Student: Which surface of the target does this minibinder cover?

Tutor: The target is an antibiotic biosynthesis monooxygenase from Actinomycetes. The 75-residue binder lies across several strands and the helices and loops beside them. All structures and binding outcomes here are computed, and none has been checked by experiment.

Student: Here is the target sequence: MISRVVVTYSIRPETRDEHVRLIEGVFAQLDAEAPSTVDYQVLCRDDGVSFVHVSSHETEDGSNPIPQLAAFQEFQRDIASRLTGPPQSSAATLVAEYLGRG

And the starting binder: MKNLLKNYKKLTKKQREKQRKIIKKYFELQKKAEKEFEKNGGDSEEAKKLAVELFNWAFSHIMPPEIVAEVKKEQ

Computed backbone of the complex, before any changes:
């Protein structure tokens, strides 16, 4: 079973560089460990402060590797002090997808 | 082309009820966090705890869209 979610939030502008650095740390760890059960993207809208996380994970064994990453735990440690409000999560359904970059 | 909706049709009745409880808890946490951020901002200890818990929820639990919609209608 695949779970797909969208998480949205905004950050305080002065925390943007730190927020992005922490996210890049998460993706460096993901690249190194290369789990096959997750897809994950993080987008920043053009206002520089609105973030969208789009993720899916395989749930057959009930385990998601992302929350177990040390870098993800570091990203989260002080996330509330960077946020302008609580994160919002929505379940999502993949309607269509085109991956032209192979 | 890639339709992933079929992934949720394999849930048993027992599994669906478990997911409903999990999703109800998520919405309770979200409402609590909204109030806490509004009152005290993100620097309060409670806001810090709730933000981490909410962010982890999306990555730790199944969020089947059909069941989320059912729970939202009951709110």

Calling the best design so far the parent, what happens with the binder swaps S60Q and I62H?

Tutor: This variant is predicted to bind about as well as the start, which stays the parent. His62 keeps the contacts of Ile62 with target Met1 and Thr59 and adds a hydrogen bond to Ser3, while binder Leu5 loses target Thr93. Position 60 only grazes target Pro67 either way.

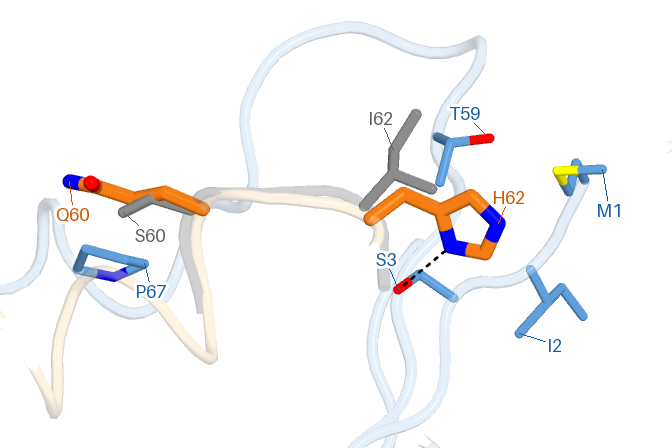
I62H and S60Q, with old side chains gray, new ones orange, and target residues including Met1, Ser3, Thr59 and Pro67 blue. These views use one predicted model apiece and draw its polar contacts as dashes; only those that persist from model to model count as bonds in the text.

Student: What about A33R with V52I?

Tutor: The pair is predicted to bind far worse. Binder Ala33 rests on target Pro86, and Val52 on target Gln76. Larger residues may crowd these spots, but the variant cannot be placed reliably, and neither swap is tested alone.

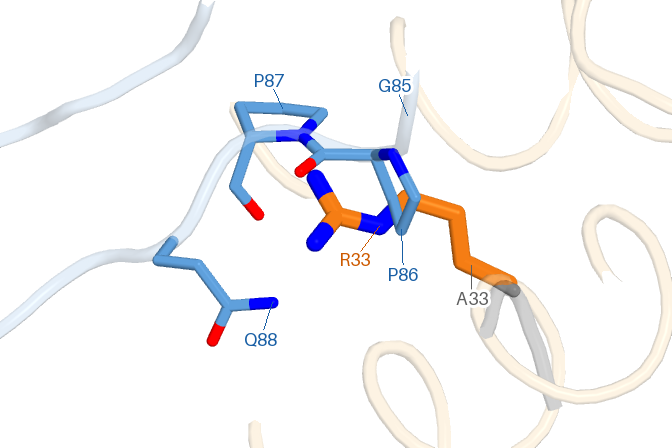
A33R, overlaid on the parent's pose, near target Gly85 through Gln88.

Student: And F37Q with H61Y?

Tutor: That variant is predicted to bind more weakly. Binder Phe37 covers target Ala80, Leu83, Gly85 and Pro86, whereas His61 hardly reaches the target. Losing the nonpolar cover is a plausible cause, though the new pose is uncertain.

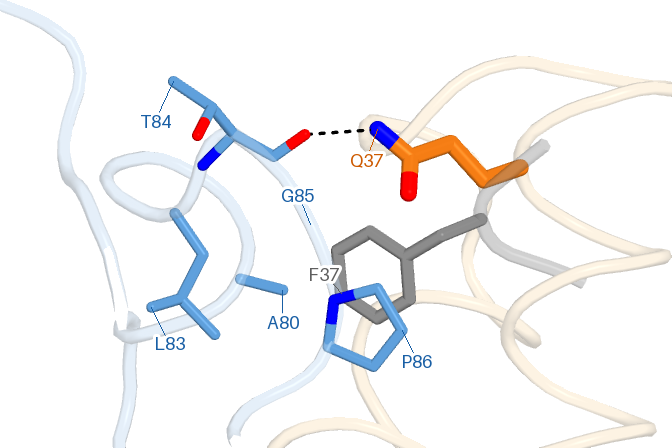
F37Q beside target Ala80, Leu83, Gly85 and Pro86.

Student: How do F37L and L54F fare?

Tutor: With both, the design is predicted to bind much more weakly. Leucine offers less surface to the patch under binder Phe37, and phenylalanine adds bulk where binder Leu54 meets target Pro87. Without a dependable pose, either could be responsible.

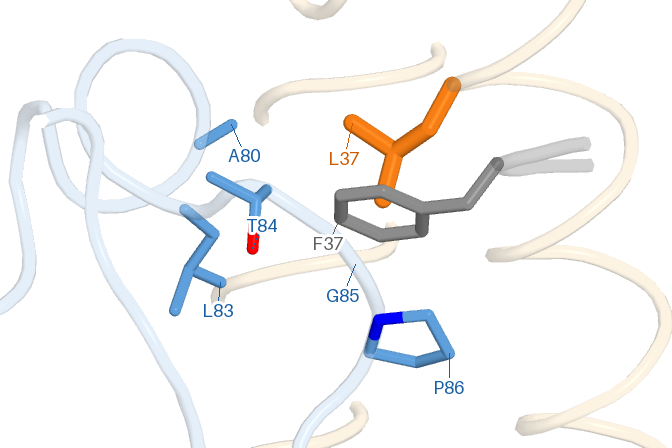
F37L beside target Ala80, Leu83 and Pro86.

Student: What do E34T and I62Y do?

Tutor: Predicted binding is essentially unchanged, so neither is kept. Tyr62 adds target Ile2 and Ser3 to the existing Met1 and Thr59 contacts, while Thr34 largely gives up the contact Glu34 has with target Pro86.

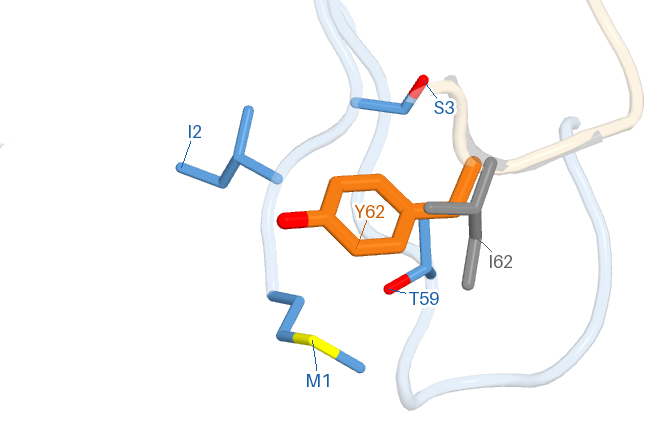
I62Y with target Met1, Ile2, Ser3 and Thr59.

Student: And L54V alone?

Tutor: It is predicted to bind worse. Leu54 sits against target Pro87, which the shorter valine scarcely reaches, suggesting that leucine's length matters.

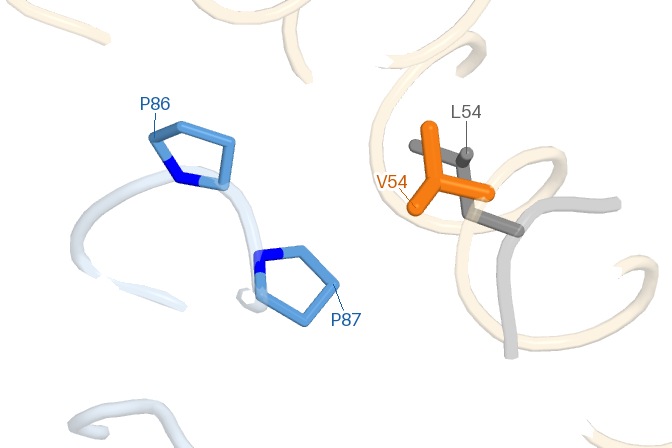
L54V beside target Pro86 and Pro87.

Student: What about L4I with L54M?

Tutor: This variant is also predicted to bind worse. Binder Leu4 only brushes target Leu94, so I suspect that flexible methionine fits target Pro87 less well than Leu54. There is no trustworthy pose to confirm it.

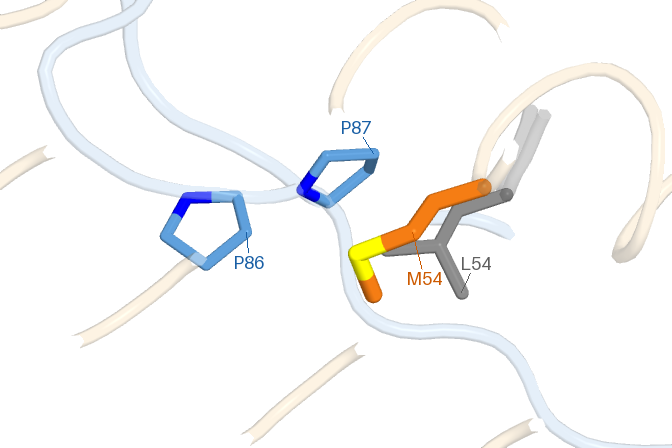
L54M beside target Pro86 and Pro87.

Student: What does A58I do?

Tutor: It is predicted to bind more tightly and becomes the parent. Ala58 touches target Val5, while Ile58 leans on Ser89, perhaps filling spare room. Binder Asn7 gains target Met1, and binder Phe59 gains target His53, although binder Phe55 loses target Val7, His53 and Phe72.

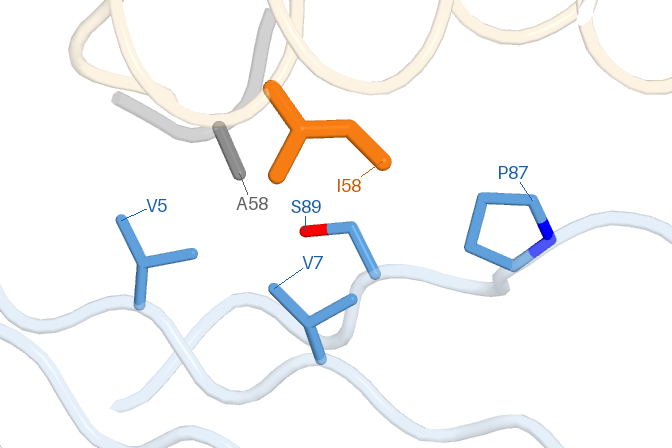
A58I among target Val5, Val7, Pro87 and Ser89.

Student: How about I62P?

Tutor: It is predicted to bind about equally well, and the parent stands. Either side chain lies against target Ser3. Binder Ile58 picks up target Val7 and Pro87, while binder Asn7 lets go of target Met1.

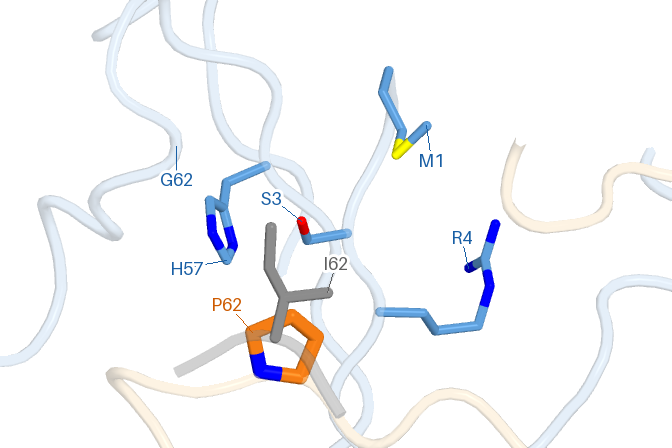
I62P near target Met1, Ser3, Arg4 and His57.

Student: And N56R with F59G?

Tutor: That variant is predicted to bind far more weakly. In the parent, Asn56 hydrogen-bonds to target Gln76, and Phe59 nestles among target Val7, Tyr40, His53, Ile66, Pro67 and Phe72. The swaps probably disturb both interactions, but the resulting pose is unreliable.

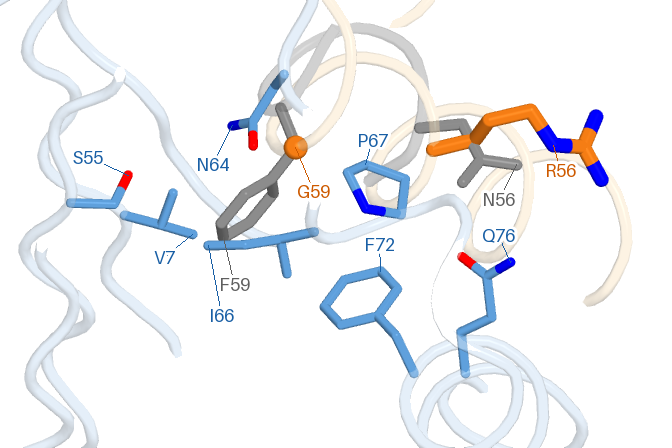
F59G and N56R with target Val7, Ile66, Pro67, Phe72 and Gln76.

Student: What comes of N7Q?

Tutor: Predicted binding holds level, and Asn7 stays. Gln7 has no lasting contact, so the asparagine's touch on target Met1 seems dispensable.

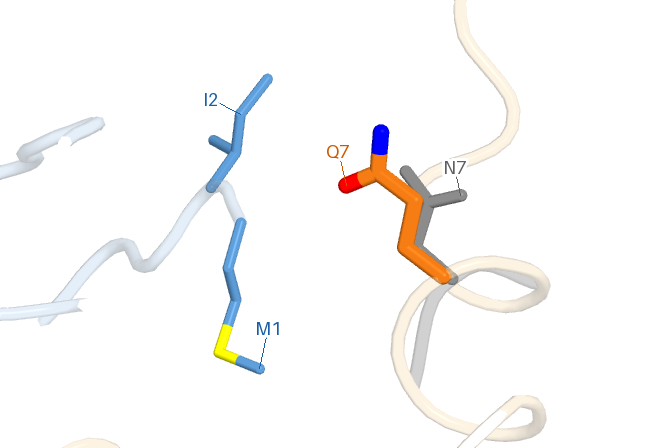
N7Q near target Met1 and Ile2.

Student: What about Q30Y with F59L?

Tutor: This pair is predicted to bind better, and both swaps carry forward. Gln30 hydrogen-bonds to the backbone of target Pro87; Tyr30 instead lies along Pro86, Pro87 and Gln88 and hydrogen-bonds to Gln88. Aromatic rings often suit proline surfaces.

Leu59 touches less than Phe59 but retains target Pro67, Phe72 and the backbone hydrogen bond to Asn64. Binder Phe55 regains target Val7, His53 and Phe72, possibly because it has more room. The credit cannot be divided between the swaps.

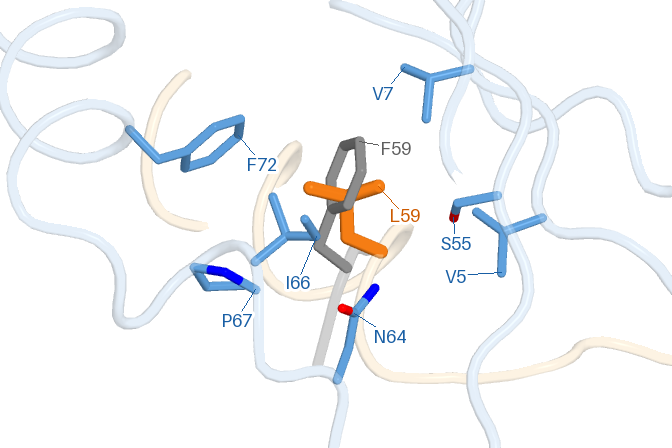
F59L among target Val7, Asn64, Pro67 and Phe72.

Student: And L59A?

Tutor: It is predicted to bind far worse. Ala59 keeps the backbone hydrogen bond to target Asn64 but loses Pro67 and Phe72, which points to the value of leucine's nonpolar bulk.

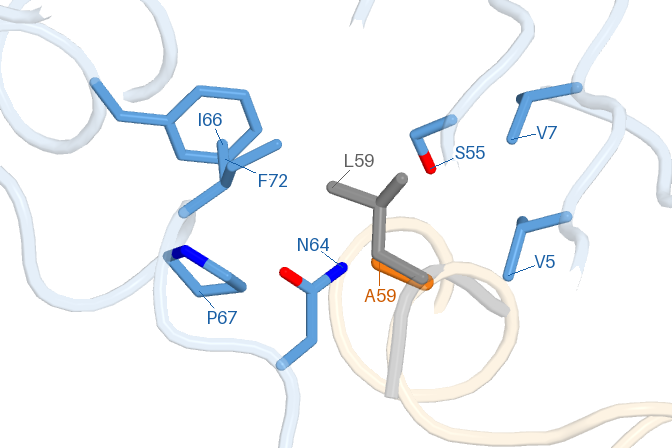
L59A near target Asn64, Pro67 and Phe72.

Student: What happens with I58A and L59G?

Tutor: The variant is predicted to bind more weakly. Gly59 only skims the target. Ala58 trades target Val7 and Gln88 for Val5 and Ser90, and the binder backbone at 54 and 58 gains hydrogen bonds to target Ser89. That rearrangement may be why the drop is smaller than with L59A.

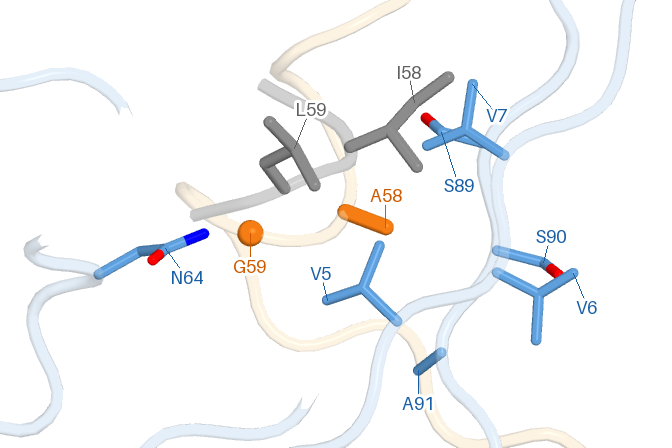
I58A and L59G with target Val5, Val7, Asn64 and Ser89.

Student: How about A51M with F55W?

Tutor: The result is predicted to bind much worse. Trp55 meets the same target residues as Phe55, and Met51 extends beyond target Ala80 to Leu83 and Pro86. But binder Phe37 loses target Ala80 and Pro86, and binder Ile58 loses target Val7. Extra bulk from either swap may displace these neighbours.

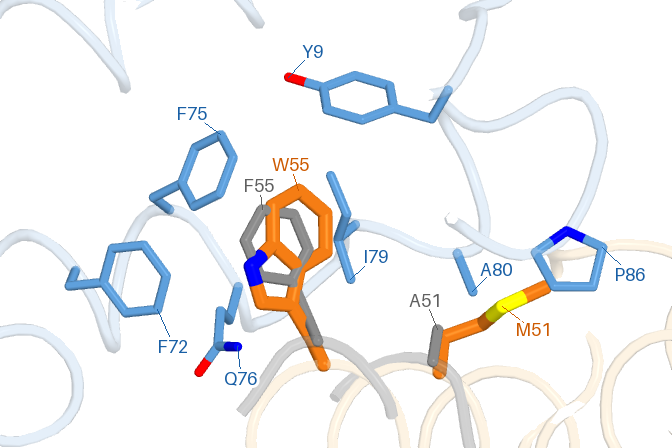
F55W and A51M with target Tyr9, Phe72, Phe75, Ala80 and Pro86.

Student: And K49R with I62P?

Tutor: This variant is predicted to bind more tightly, making it the parent. Neither Lys49 nor Arg49 has a stable target contact, and Pro62 meets target Ser3, Val5 and His57 just as Ile62 does. Binder Tyr26, Asn56 and Met63 gain target Gln88, Pro67 and Ser89 respectively, while binder Leu59 loses Pro67. Since I62P alone is neutral in an earlier parent, the cause remains unclear.

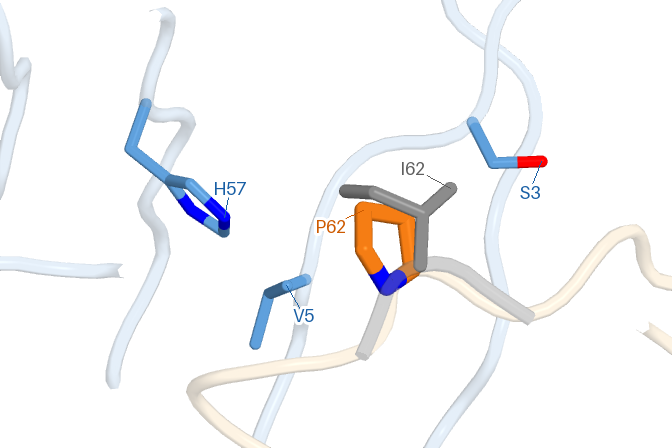
I62P with target Ser3, Val5 and His57.

Student: What does K48D do?

Tutor: It is predicted to bind about the same, so Lys48 remains. A salt bridge to target Asp78 gives way to neighbouring negative charges, but Asp48 hydrogen-bonds to the backbone of target Ile79 and Ala80, which may compensate.

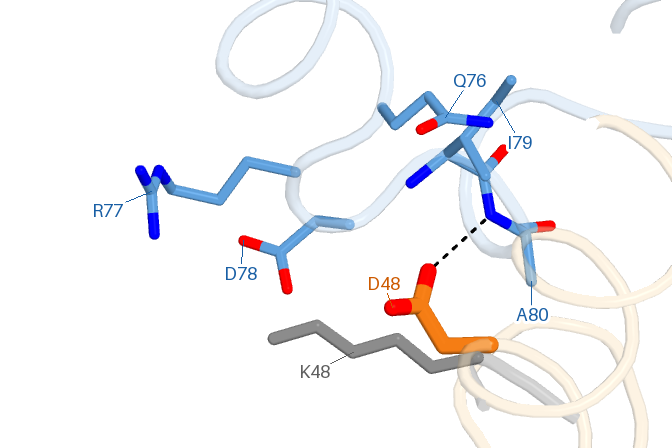
K48D beside target Asp78, Ile79 and Ala80.

Student: What about L54W with S60L?

Tutor: That combination is predicted to bind far more weakly. Ser60 has only glancing contact with target His57 and Asn64, while Leu54 fits against target Pro87. Tryptophan may be too large there, though no convincing pose emerges to show it.

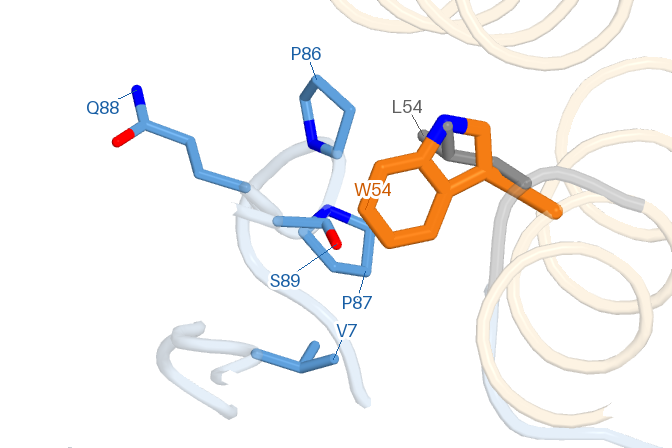
L54W near target Val7, Pro87 and Ser89.

Student: And K9R with E66M?

Tutor: This one is predicted to bind far worse. Glu66 rests on target Met1 and Lys9 brushes it, but neither replacement holds a contact. Binder Tyr8 also loses Met1, and binder Pro65 loses target Ala91. This edge may loosen, though the contacts hardly explain so large a drop.

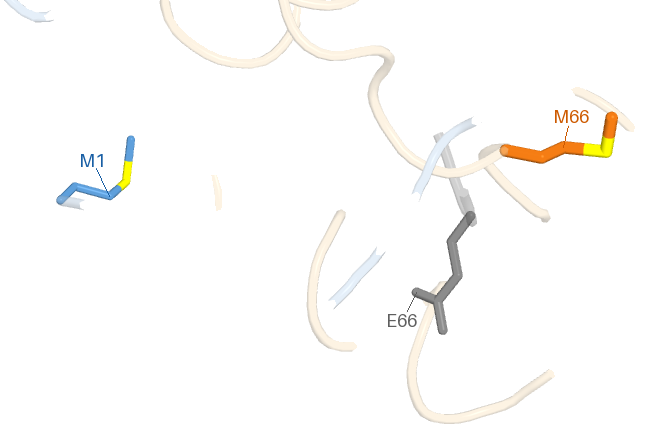
E66M near target Met1.

Student: Which design comes out best overall?

Tutor: The one carrying Q30Y, K49R, A58I, F59L and I62P. It is predicted to bind far better than the start, with a confidently modelled interface. Its sequence is: MKNLLKNYKKLTKKQREKQRKIIKKYFELYKKAEKEFEKNGGDSEEAKRLAVELFNWILSHPMPPEIVAEVKKEQ

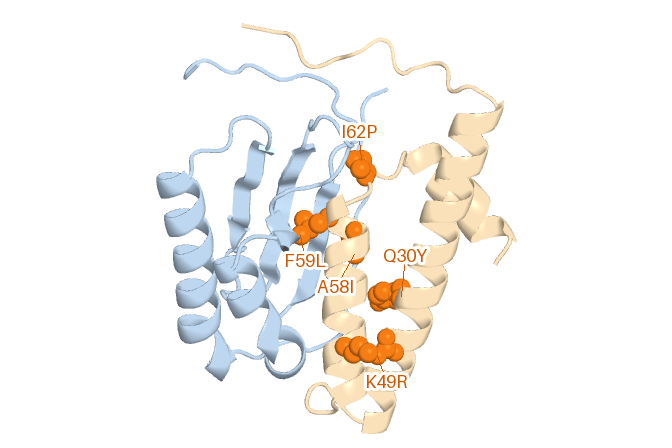
The final complex, with the target pale blue, the binder pale orange, and side chains that differ from the start as orange spheres.

Student: So what does this target want from a binder?

Tutor: The predictions favor a nonpolar core of well-matched sizes. Binder Phe55 occupies the pocket around target Tyr9, Phe72 and Phe75, with Leu54 against target Pro87, Ile58 against target Val7 and Ser89, and Leu59 against target Phe72. They also favor aromatic cover, from binder Tyr26, Tyr30 and Phe37, along the target loop from Leu83 to Ser89.

Around that core, the best model keeps binder Asn56 hydrogen-bonded to target Gln76, and binder Tyr8 and Glu66 on target Met1. Binder position 62 accepts varied side chains, and 7 and 48 tolerate the swaps tried.

The predictions argue against shortening binder Leu54 or Leu59. Less certainly, because those swaps come in pairs, they disfavor adding bulk at 33, 51, 54 or 55, and replacing Phe37 or Glu66.